The target is a DUF6795 domain-containing protein from Alteromonadales, and the sequence here may be just one domain of it. Its binding site is made mostly of strands, offering hydrophobic and aromatic side chains alongside acidic and basic ones.

Target sequence: MLGMLRKKYTVELCPEVKGQLTINGLPVKNQVVERSLTYGDEEYTDSAITDSNGHFSFNNKQLQSHFPGNILHEPIVRQAIYVDYKDDNYLLWHAYQDGTEPAVEFEQMLERIVAELTTPEKEFRIPSQTIDGKSYKIYSICNW

Starting minibinder: MIKLKLNVNLKKLRKINPEILEKLREMAIKAVKEEDGRSPFKAFKLELPDGTVIKGERFRDDYENRVDLSLIFPNGERIKVYYDYEVEE

The two are predicted to dock like this:
Amino acid sequence: MLGMLRKKYTVELCPEVKGQLTINGLPVKNQVVERSLTYGDEEYTDSAITDSNGHFSFNNKQLQSHFPGNILHEPIVRQAIYVDYKDDNYLLWHAYQDGTEPAVEFEQMLERIVAELTTPEKEFRIPSQTIDGKSYKIYSICNW
Amino acid sequence: MIKLKLNVNLKKLRKINPEILEKLREMAIKAVKEEDGRSPFKAFKLELPDGTVIKGERFRDDYENRVDLSLIFPNGERIKVYYDYEVEE
């Protein structure tokens, strides 16, 4: 007999990310891009490196967790994608994912990150396409 | 003034010598005091002379006021701690 198992859930912490870094319209090559994802007090980090055209990508990030089975648990994932370029920090993405799967708006935006490093950071308020009255707050130097 | 609350268990705390612990505190205070407009996120790092790397992330938004710090020792061992913080005025 398998004994008693606590139920595990698949949690997708971040969808696939595809983007390009430029500075004054020119590709930023061989630049490390950092991704930091926090869920349930645990941080999950990875990095990507831009190619000769300034392109980079991240696979989606998933894990198994017992936390979604706890009715007091709020399934919130803190997301940050950034670069340190010439000793300055540039924020490509900062948002909170509400739930165990990315909102469709997050999937759409993260598959097309266009980061020109001369662009100042802005706050984006993106209305949910599926949940009335809900919007998402995203901070980024990118444009969508 | 900045009030900091360190979150780390005793086993991890014993692996952090007092000099490094003071450096973590200094870095957290500096990150909280940084004037960067309304940005909710700042990443930073410092390499110590012995090759230990400290990576930090400061969050300030509707959800959290917090500084996460990762110690990466030359042998590859990693210890993560964080500070909750409050700014009193």
């Amino acid at each position: 007999m398998l004994g008693m198992l606590r139920k595990k859930y698949t949690v997708e912490l971040c969808p696939e990310v595809k983007g390009q870094l430029t500075i004054n319209g020119l590709p930023v090559k061989n630049q490390v891009v950092e991704r930091s994802l926090t869920y349930g007090d645990e941080e999950y980090t990875d990095s990507a490196i831009t190619d000769s055209n300034g392109h980079f990508s991240f696979n989606n990030k998933q894990l198994q967790s017992h936390f979604p089975g706890n009715i007091l648990h709020e399934p919130i994932v803190r997301q940050a994608i950034y670069v340190d370029y010439k000793d300055d920090n540039y924020l490509l993405w900062h948002a909170y994912q509400d739930g165990t799967e990315p909102a469709v708006e997050f999937e759409q935006m993260l598959e097309r990150i266009v980061a020109e490093l001369t662009t100042p950071e802005k706050e984006f308020r993106i209305p949910s396409q599926t949940i009335d009255g809900k919007s998402y707050k995203i901070y980024s130097i990118c444009n969508w | 003034m900045i009030k900091l609350k360190l979150n780390v268990n005793l086993k991890k705390l014993r692996k952090i010598n007092p000099e490094i612990l003071e450096k973590l505190r200094e870095m957290a205070i500096k990150a909280v005091k940084e004037e960067d407009g309304r940005s909710p996120f700042k990443a930073f790092k410092l390499e110590l002379p012995d090759g230990t790397v400290i990576k930090g992330e400061r969050f300030r938004d509707d959800y959290e006021n917090r500084v996460d710090l990762s110690l990466i020792f030359p042998n590859g061992e990693r210890i993560k701690v964080y500070y909750d913080y409050e700014v009193e005025e």

No affinity has been measured here; all the structures and outcomes are computed predictions.

At the start, the binder's second strand lays Phe41 against the target's Ala80, Tyr82 and Leu91, with a loop on one side reaching target His94 and Tyr139. The binder's later strands face a charged patch formed by the target's Asp41, Glu43 and Arg78. Each round is made from, and compared with, the best design so far.

Round 1, D61N, leaves predicted binding about the same. In a binder loop, Asp61 hydrogen-bonds to the target's His94 and Tyr96. The neutral amide of Asn keeps the bond and packing with Tyr96 but lets go of His94, suggesting that neither that link nor the charge is essential.

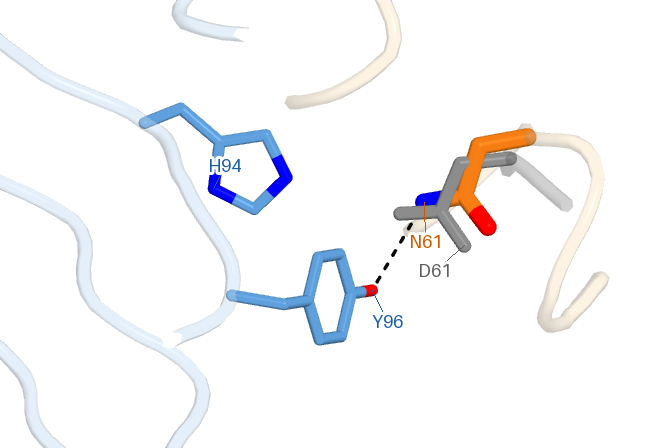
D61N beside target His94 and Tyr96, with the old side chain gray, the new one orange and target residues blue. Here and below, any dashes link polar atoms that lie close in one sampled model; the text follows the consensus of the predictions, so the two can differ.

Round 2 tries E57A in the binder's third strand, with no appreciable change in predicted binding. Glu57 hydrogen-bonds to target Ser36 but sits near the like-charged target Glu43. Ala makes no steady contact, so losing a bond and relieving a repulsion may cancel out.

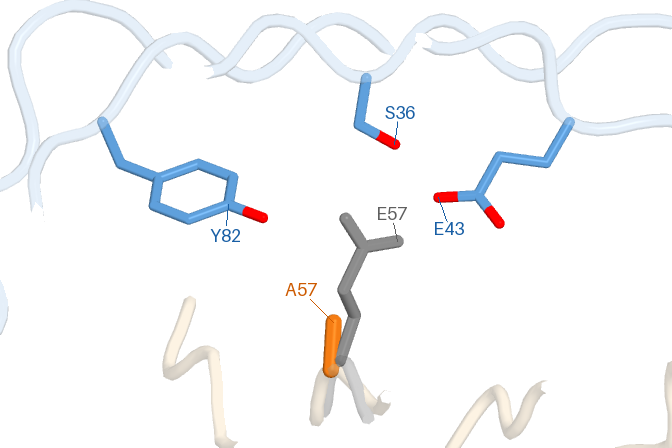
E57A with target Ser36, Glu43 and Tyr82.

Round 3 combines E57G and R66W, and the predicted stability of the complex hardly moves. Gly57 gives up the bond to target Ser36. On the binder's fourth strand, Arg66 has both a salt bridge to target Asp41 and an unfavorable neighbor in target Arg78; Trp exchanges these for packing against that arginine. Neither replacement is kept.

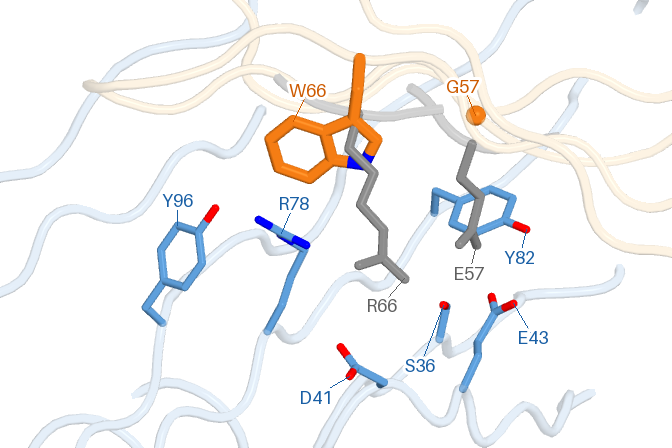
R66W and E57G among target Ser36, Asp41, Glu43 and Arg78.

In round 4, A43H is predicted to weaken binding. The binder's Ala43, on the second strand, rests against target Tyr82 while its backbone hydrogen-bonds to target Asn89. The His variant cannot be placed reliably on the target. A plausible reading is that the ring is too bulky where the backbone comes so close.

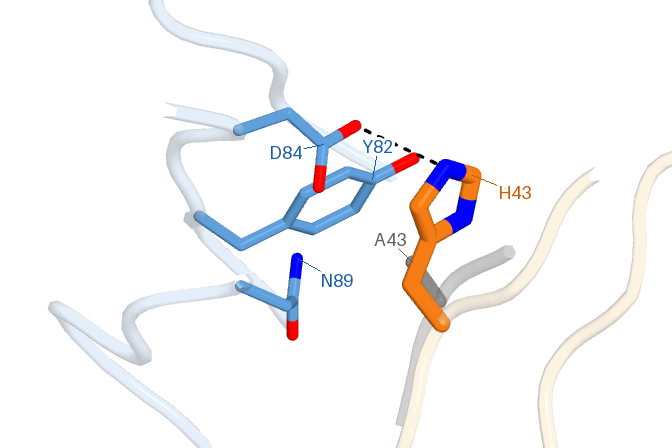
A43H near target Tyr82, Asp84 and Asn89.

Round 5 makes K80R on the binder's fifth strand and is predicted to strengthen binding. Lys80 packs against target Glu43 and forms a salt bridge with it. Arg retains the packing and, in place of the bridge, hydrogen-bonds to the backbone of target Asp41. Its longer reach and broad guanidinium group may make up for approaching the positive target Arg78. This becomes the best design so far.

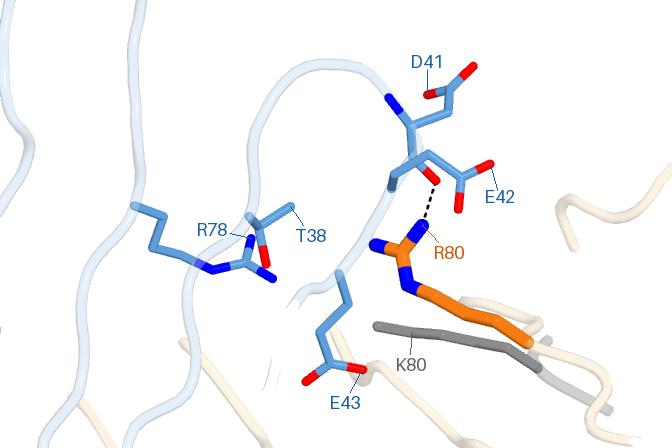
K80R with target Asp41, Glu42, Glu43 and Arg78.

Round 6 pairs E64D with R80K, and predicted binding holds level. On the binder's fourth strand, the shorter Asp64 keeps the salt bridge to target Arg78 but loses the packing there and a hydrogen bond to target Tyr96. Lys80 returns to bridging target Glu43. The contacts do not explain why undoing the previous replacement costs nothing in this combination. Arg80 stays.

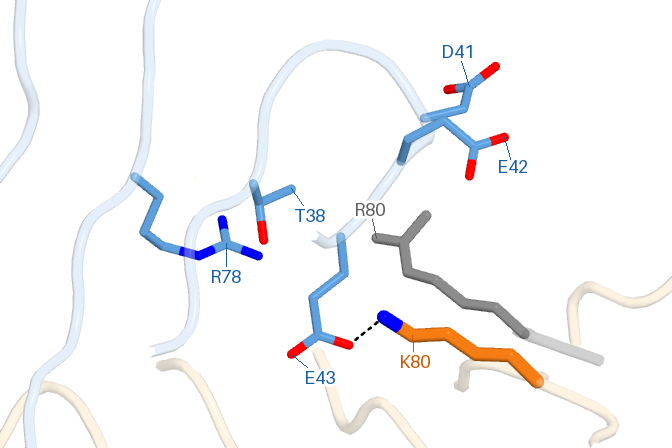
R80K facing target Asp41, Glu42 and Glu43.

Round 7, F41R with D61N, is predicted to destabilize the complex severely. No dependable bound arrangement emerges, so the new contacts are unknown. Since D61N is tolerated alone, suspicion falls on binder position 41, where a charged side chain replaces the ring covering the target's Ala80, Tyr82 and Leu91.

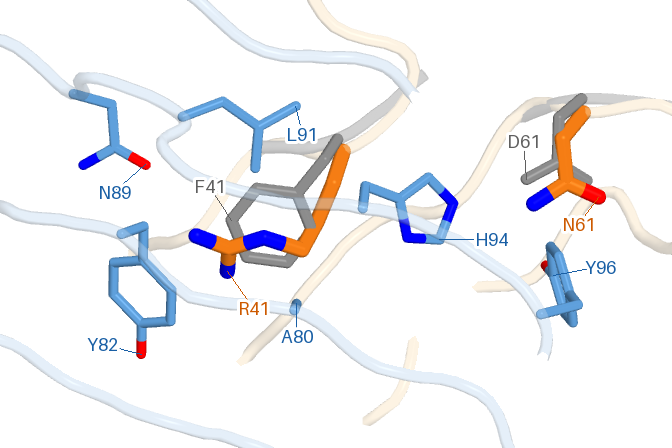
F41R and D61N laid onto the earlier design's pose, near target Tyr82, Leu91, His94 and Tyr96.

Round 8 brings together F41W, E57R and D62E, which are predicted to weaken binding. Again the binder's placement is uncertain. Trp may be too large for the hydrophobic spot that binder Phe41 occupies. However, the charge reversal beside target Ser36 and the longer loop acid beside target Lys137 come with it, so the cause cannot be singled out.

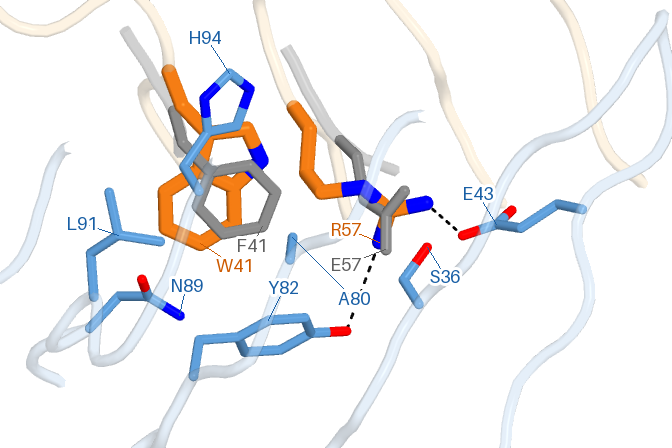
F41W and E57R with target Ser36, Glu43, Tyr82 and Leu91.

In round 9, P40M and F59Y are predicted to strengthen binding greatly. The binder's loop residue Pro40 touches target His94 and Tyr139. Met keeps those contacts and extends to target Leu91, and its backbone hydrogen-bonds to target Glu121, plausibly using the amide hydrogen that proline lacks. On the third strand, Tyr59 preserves the ring's packing against target Arg78 and His94 and adds a hydrogen bond to the arginine.

Elsewhere, the binder's helical Lys12 engages target Asp41, and binder Glu64 parts from target Arg78. The credit cannot be divided from this round alone, and both replacements are carried forward.

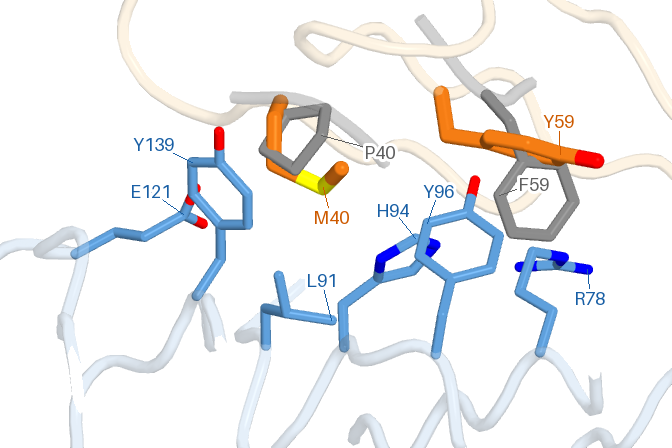
P40M and F59Y against target Arg78, Leu91, His94, Glu121 and Tyr139.

Round 10 tests D61T, with essentially no effect on predicted binding. Thr maintains this binder loop's hydrogen bond and packing with target Tyr96, dropping only a contact with target Tyr139. As with Asn, a small neutral polar residue appears sufficient, though Asp remains in the design.

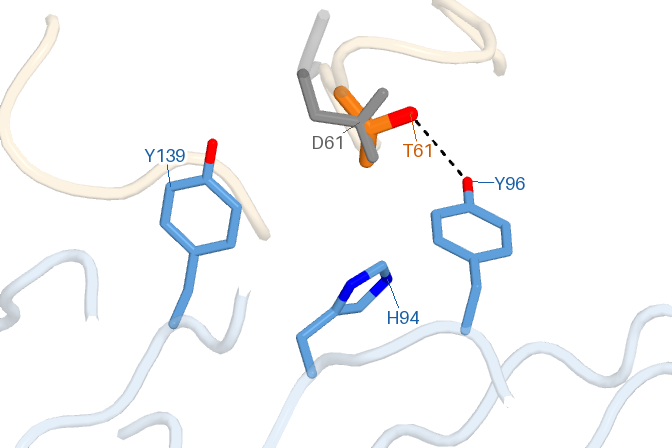
D61T next to target His94, Tyr96 and Tyr139.

With Y59F and R80M in round 11, the complex is predicted to be about as stable as before. Binder Phe59 still lies against target Arg78 but loses the hydrogen bond, along with the packing on target His94. Binder Arg80, by now salt-bridged to target Asp41, gives way to a Met that spreads across target Thr38, Asp41, Glu42 and Glu43. Both replacements may be harmless, or one may offset the other; neither is adopted.

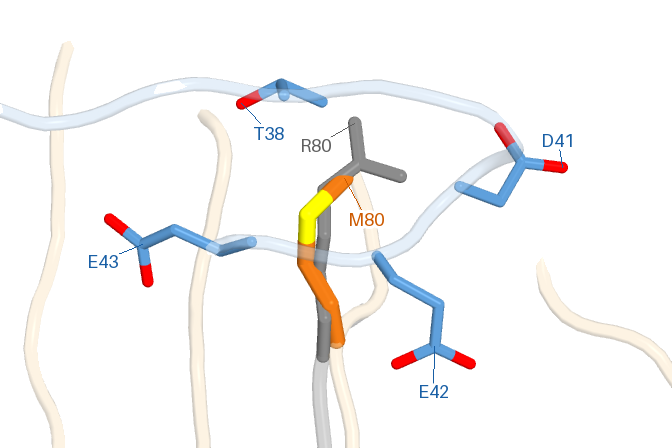
R80M across target Thr38, Asp41, Glu42 and Glu43.

Round 12, M40L, is predicted to destabilize the complex. Leu keeps the binder's backbone bond to target Glu121 and the packing on target Tyr139, but no longer reaches target Leu91 or His94. Binder Phe41 also slips off that histidine. Hydrophobicity alone seems insufficient, and the long, unbranched shape of Met probably matters.

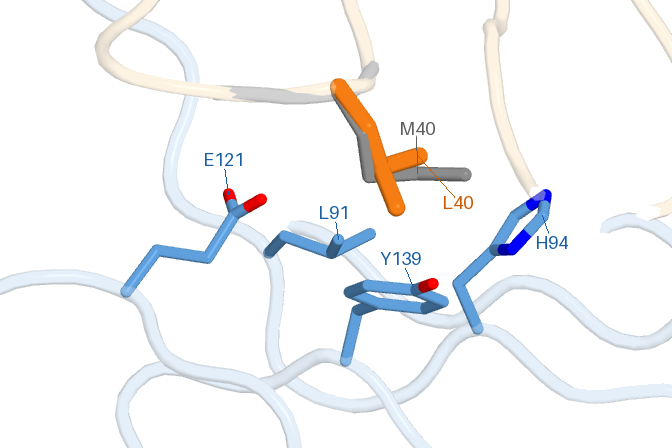
M40L with target Leu91, His94, Glu121 and Tyr139.

Round 13 introduces F41R, D61S and E64M, and is predicted to weaken binding sharply. Binder Arg41 hydrogen-bonds to target Asn89 and still touches target Leu91, but abandons the target's Ala80, Tyr82 and His94 and approaches its positive Arg78. Binder Ser61 keeps a hydrogen bond to target Tyr96, whereas binder Met64 retains only the packing there. The whole binder shifts, and its Lys12 and Ser39 lose their partners. F41R is never tested alone, but it is the common factor here and in round 7.

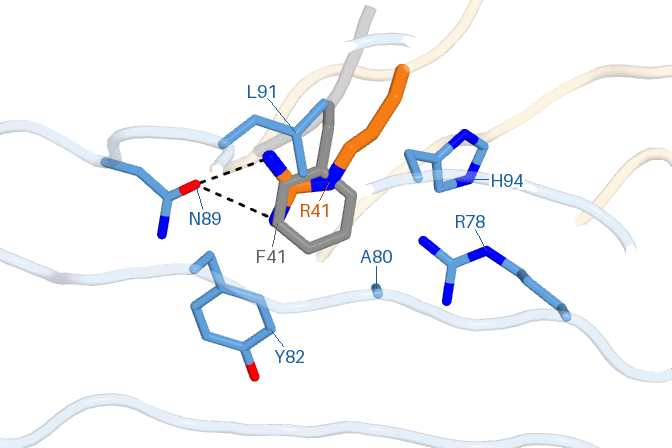
F41R among target Arg78, Ala80, Tyr82, Asn89, Leu91 and His94.

Round 14 takes D62E by itself, and predicted binding is effectively unchanged. Either acid in this binder loop forms a salt bridge with target Lys137, so the extra length seems unimportant. That also makes it a less likely culprit in round 8.

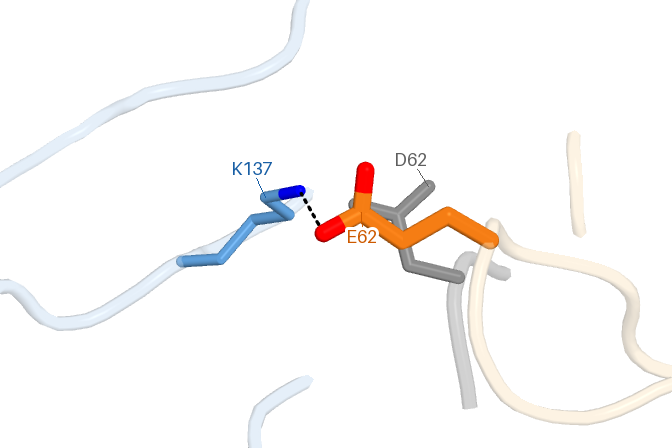
D62E opposite target Lys137.

In round 15, R80K alone is predicted to weaken binding. Where binder Arg80 bridges to target Asp41 and packs against target Glu42, Lys only grazes the surface. Binder Lys12 also loses hold of target Asp41, and binder Tyr59 loses its bond to target Arg78. Positive charge by itself appears not to be enough here, although round 6 shows that the cost of Lys depends on context.

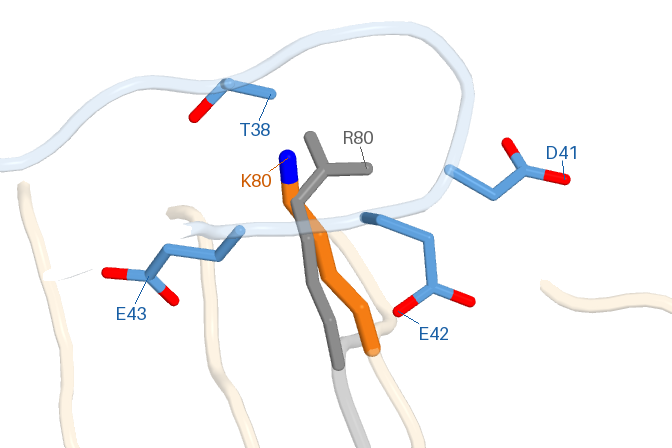
R80K near target Thr38, Asp41, Glu42 and Glu43.

Round 16 combines Y63R, D68Q and R80M, which together are predicted to stabilize the complex. The binder's loop residue Tyr63 has no lasting contact by this stage, whereas Arg lies along target Tyr96 and forms a salt bridge with target Asp98. On the fourth strand, Gln68 trades a salt bridge with target Arg78 for hydrogen bonds to both that residue and target Thr38.

Binder Met80 again covers target Thr38 and the acidic run from Asp41 to Glu43, while binder Lys55 pairs with target Glu43. Less negative charge near that acidic stretch may help, but no single replacement can claim the gain. All are kept.

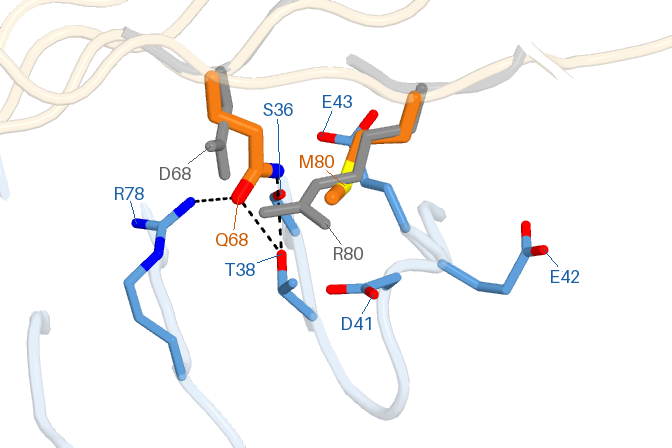
R80M and D68Q with target Thr38, Asp41, Glu42, Glu43 and Arg78.

This last variant is the overall best. It carries P40M, F59Y, Y63R, D68Q and K80M relative to the start, has a confidently modelled interface, and is predicted to bind far more strongly.

Final sequence: MIKLKLNVNLKKLRKINPEILEKLREMAIKAVKEEDGRSMFKAFKLELPDGTVIKGERYRDDRENRVQLSLIFPNGERIMVYYDYEVEE

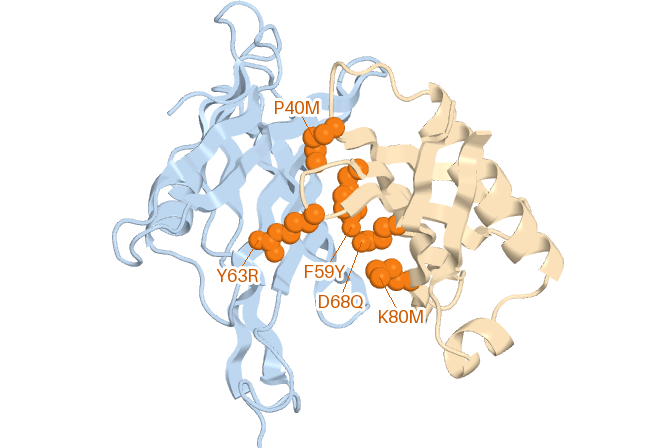
The final complex, with the target pale blue, the binder pale orange and side chains that differ from the start as orange spheres.

For this target, the predictions favor a closely fitted hydrophobic center. That means Phe at binder position 41 over the target's Ala80, Tyr82 and Leu91, a long, flexible Met at 40 reaching target Leu91, His94 and Tyr139, and a small Ala at 43 where the backbone meets target Asn89. An aromatic ring at binder 59 suits target Arg78, though the need for its hydroxyl is unproven.

Around that center, they favor a long side chain at binder 80, Arg or Met, against the target's acidic stretch. As part of a combination, they also favor Gln at binder 68 for target Thr38 and Arg78, and Arg at binder 63 for target Tyr96 and Asp98. Binder 57 tolerates trimming, 61 accepts small polar residues, and 62 takes either acid. The predictions argue against Leu at 40, His at 43 and, in most settings tried, Lys at 80, and they cast doubt on charge or extra bulk at 41.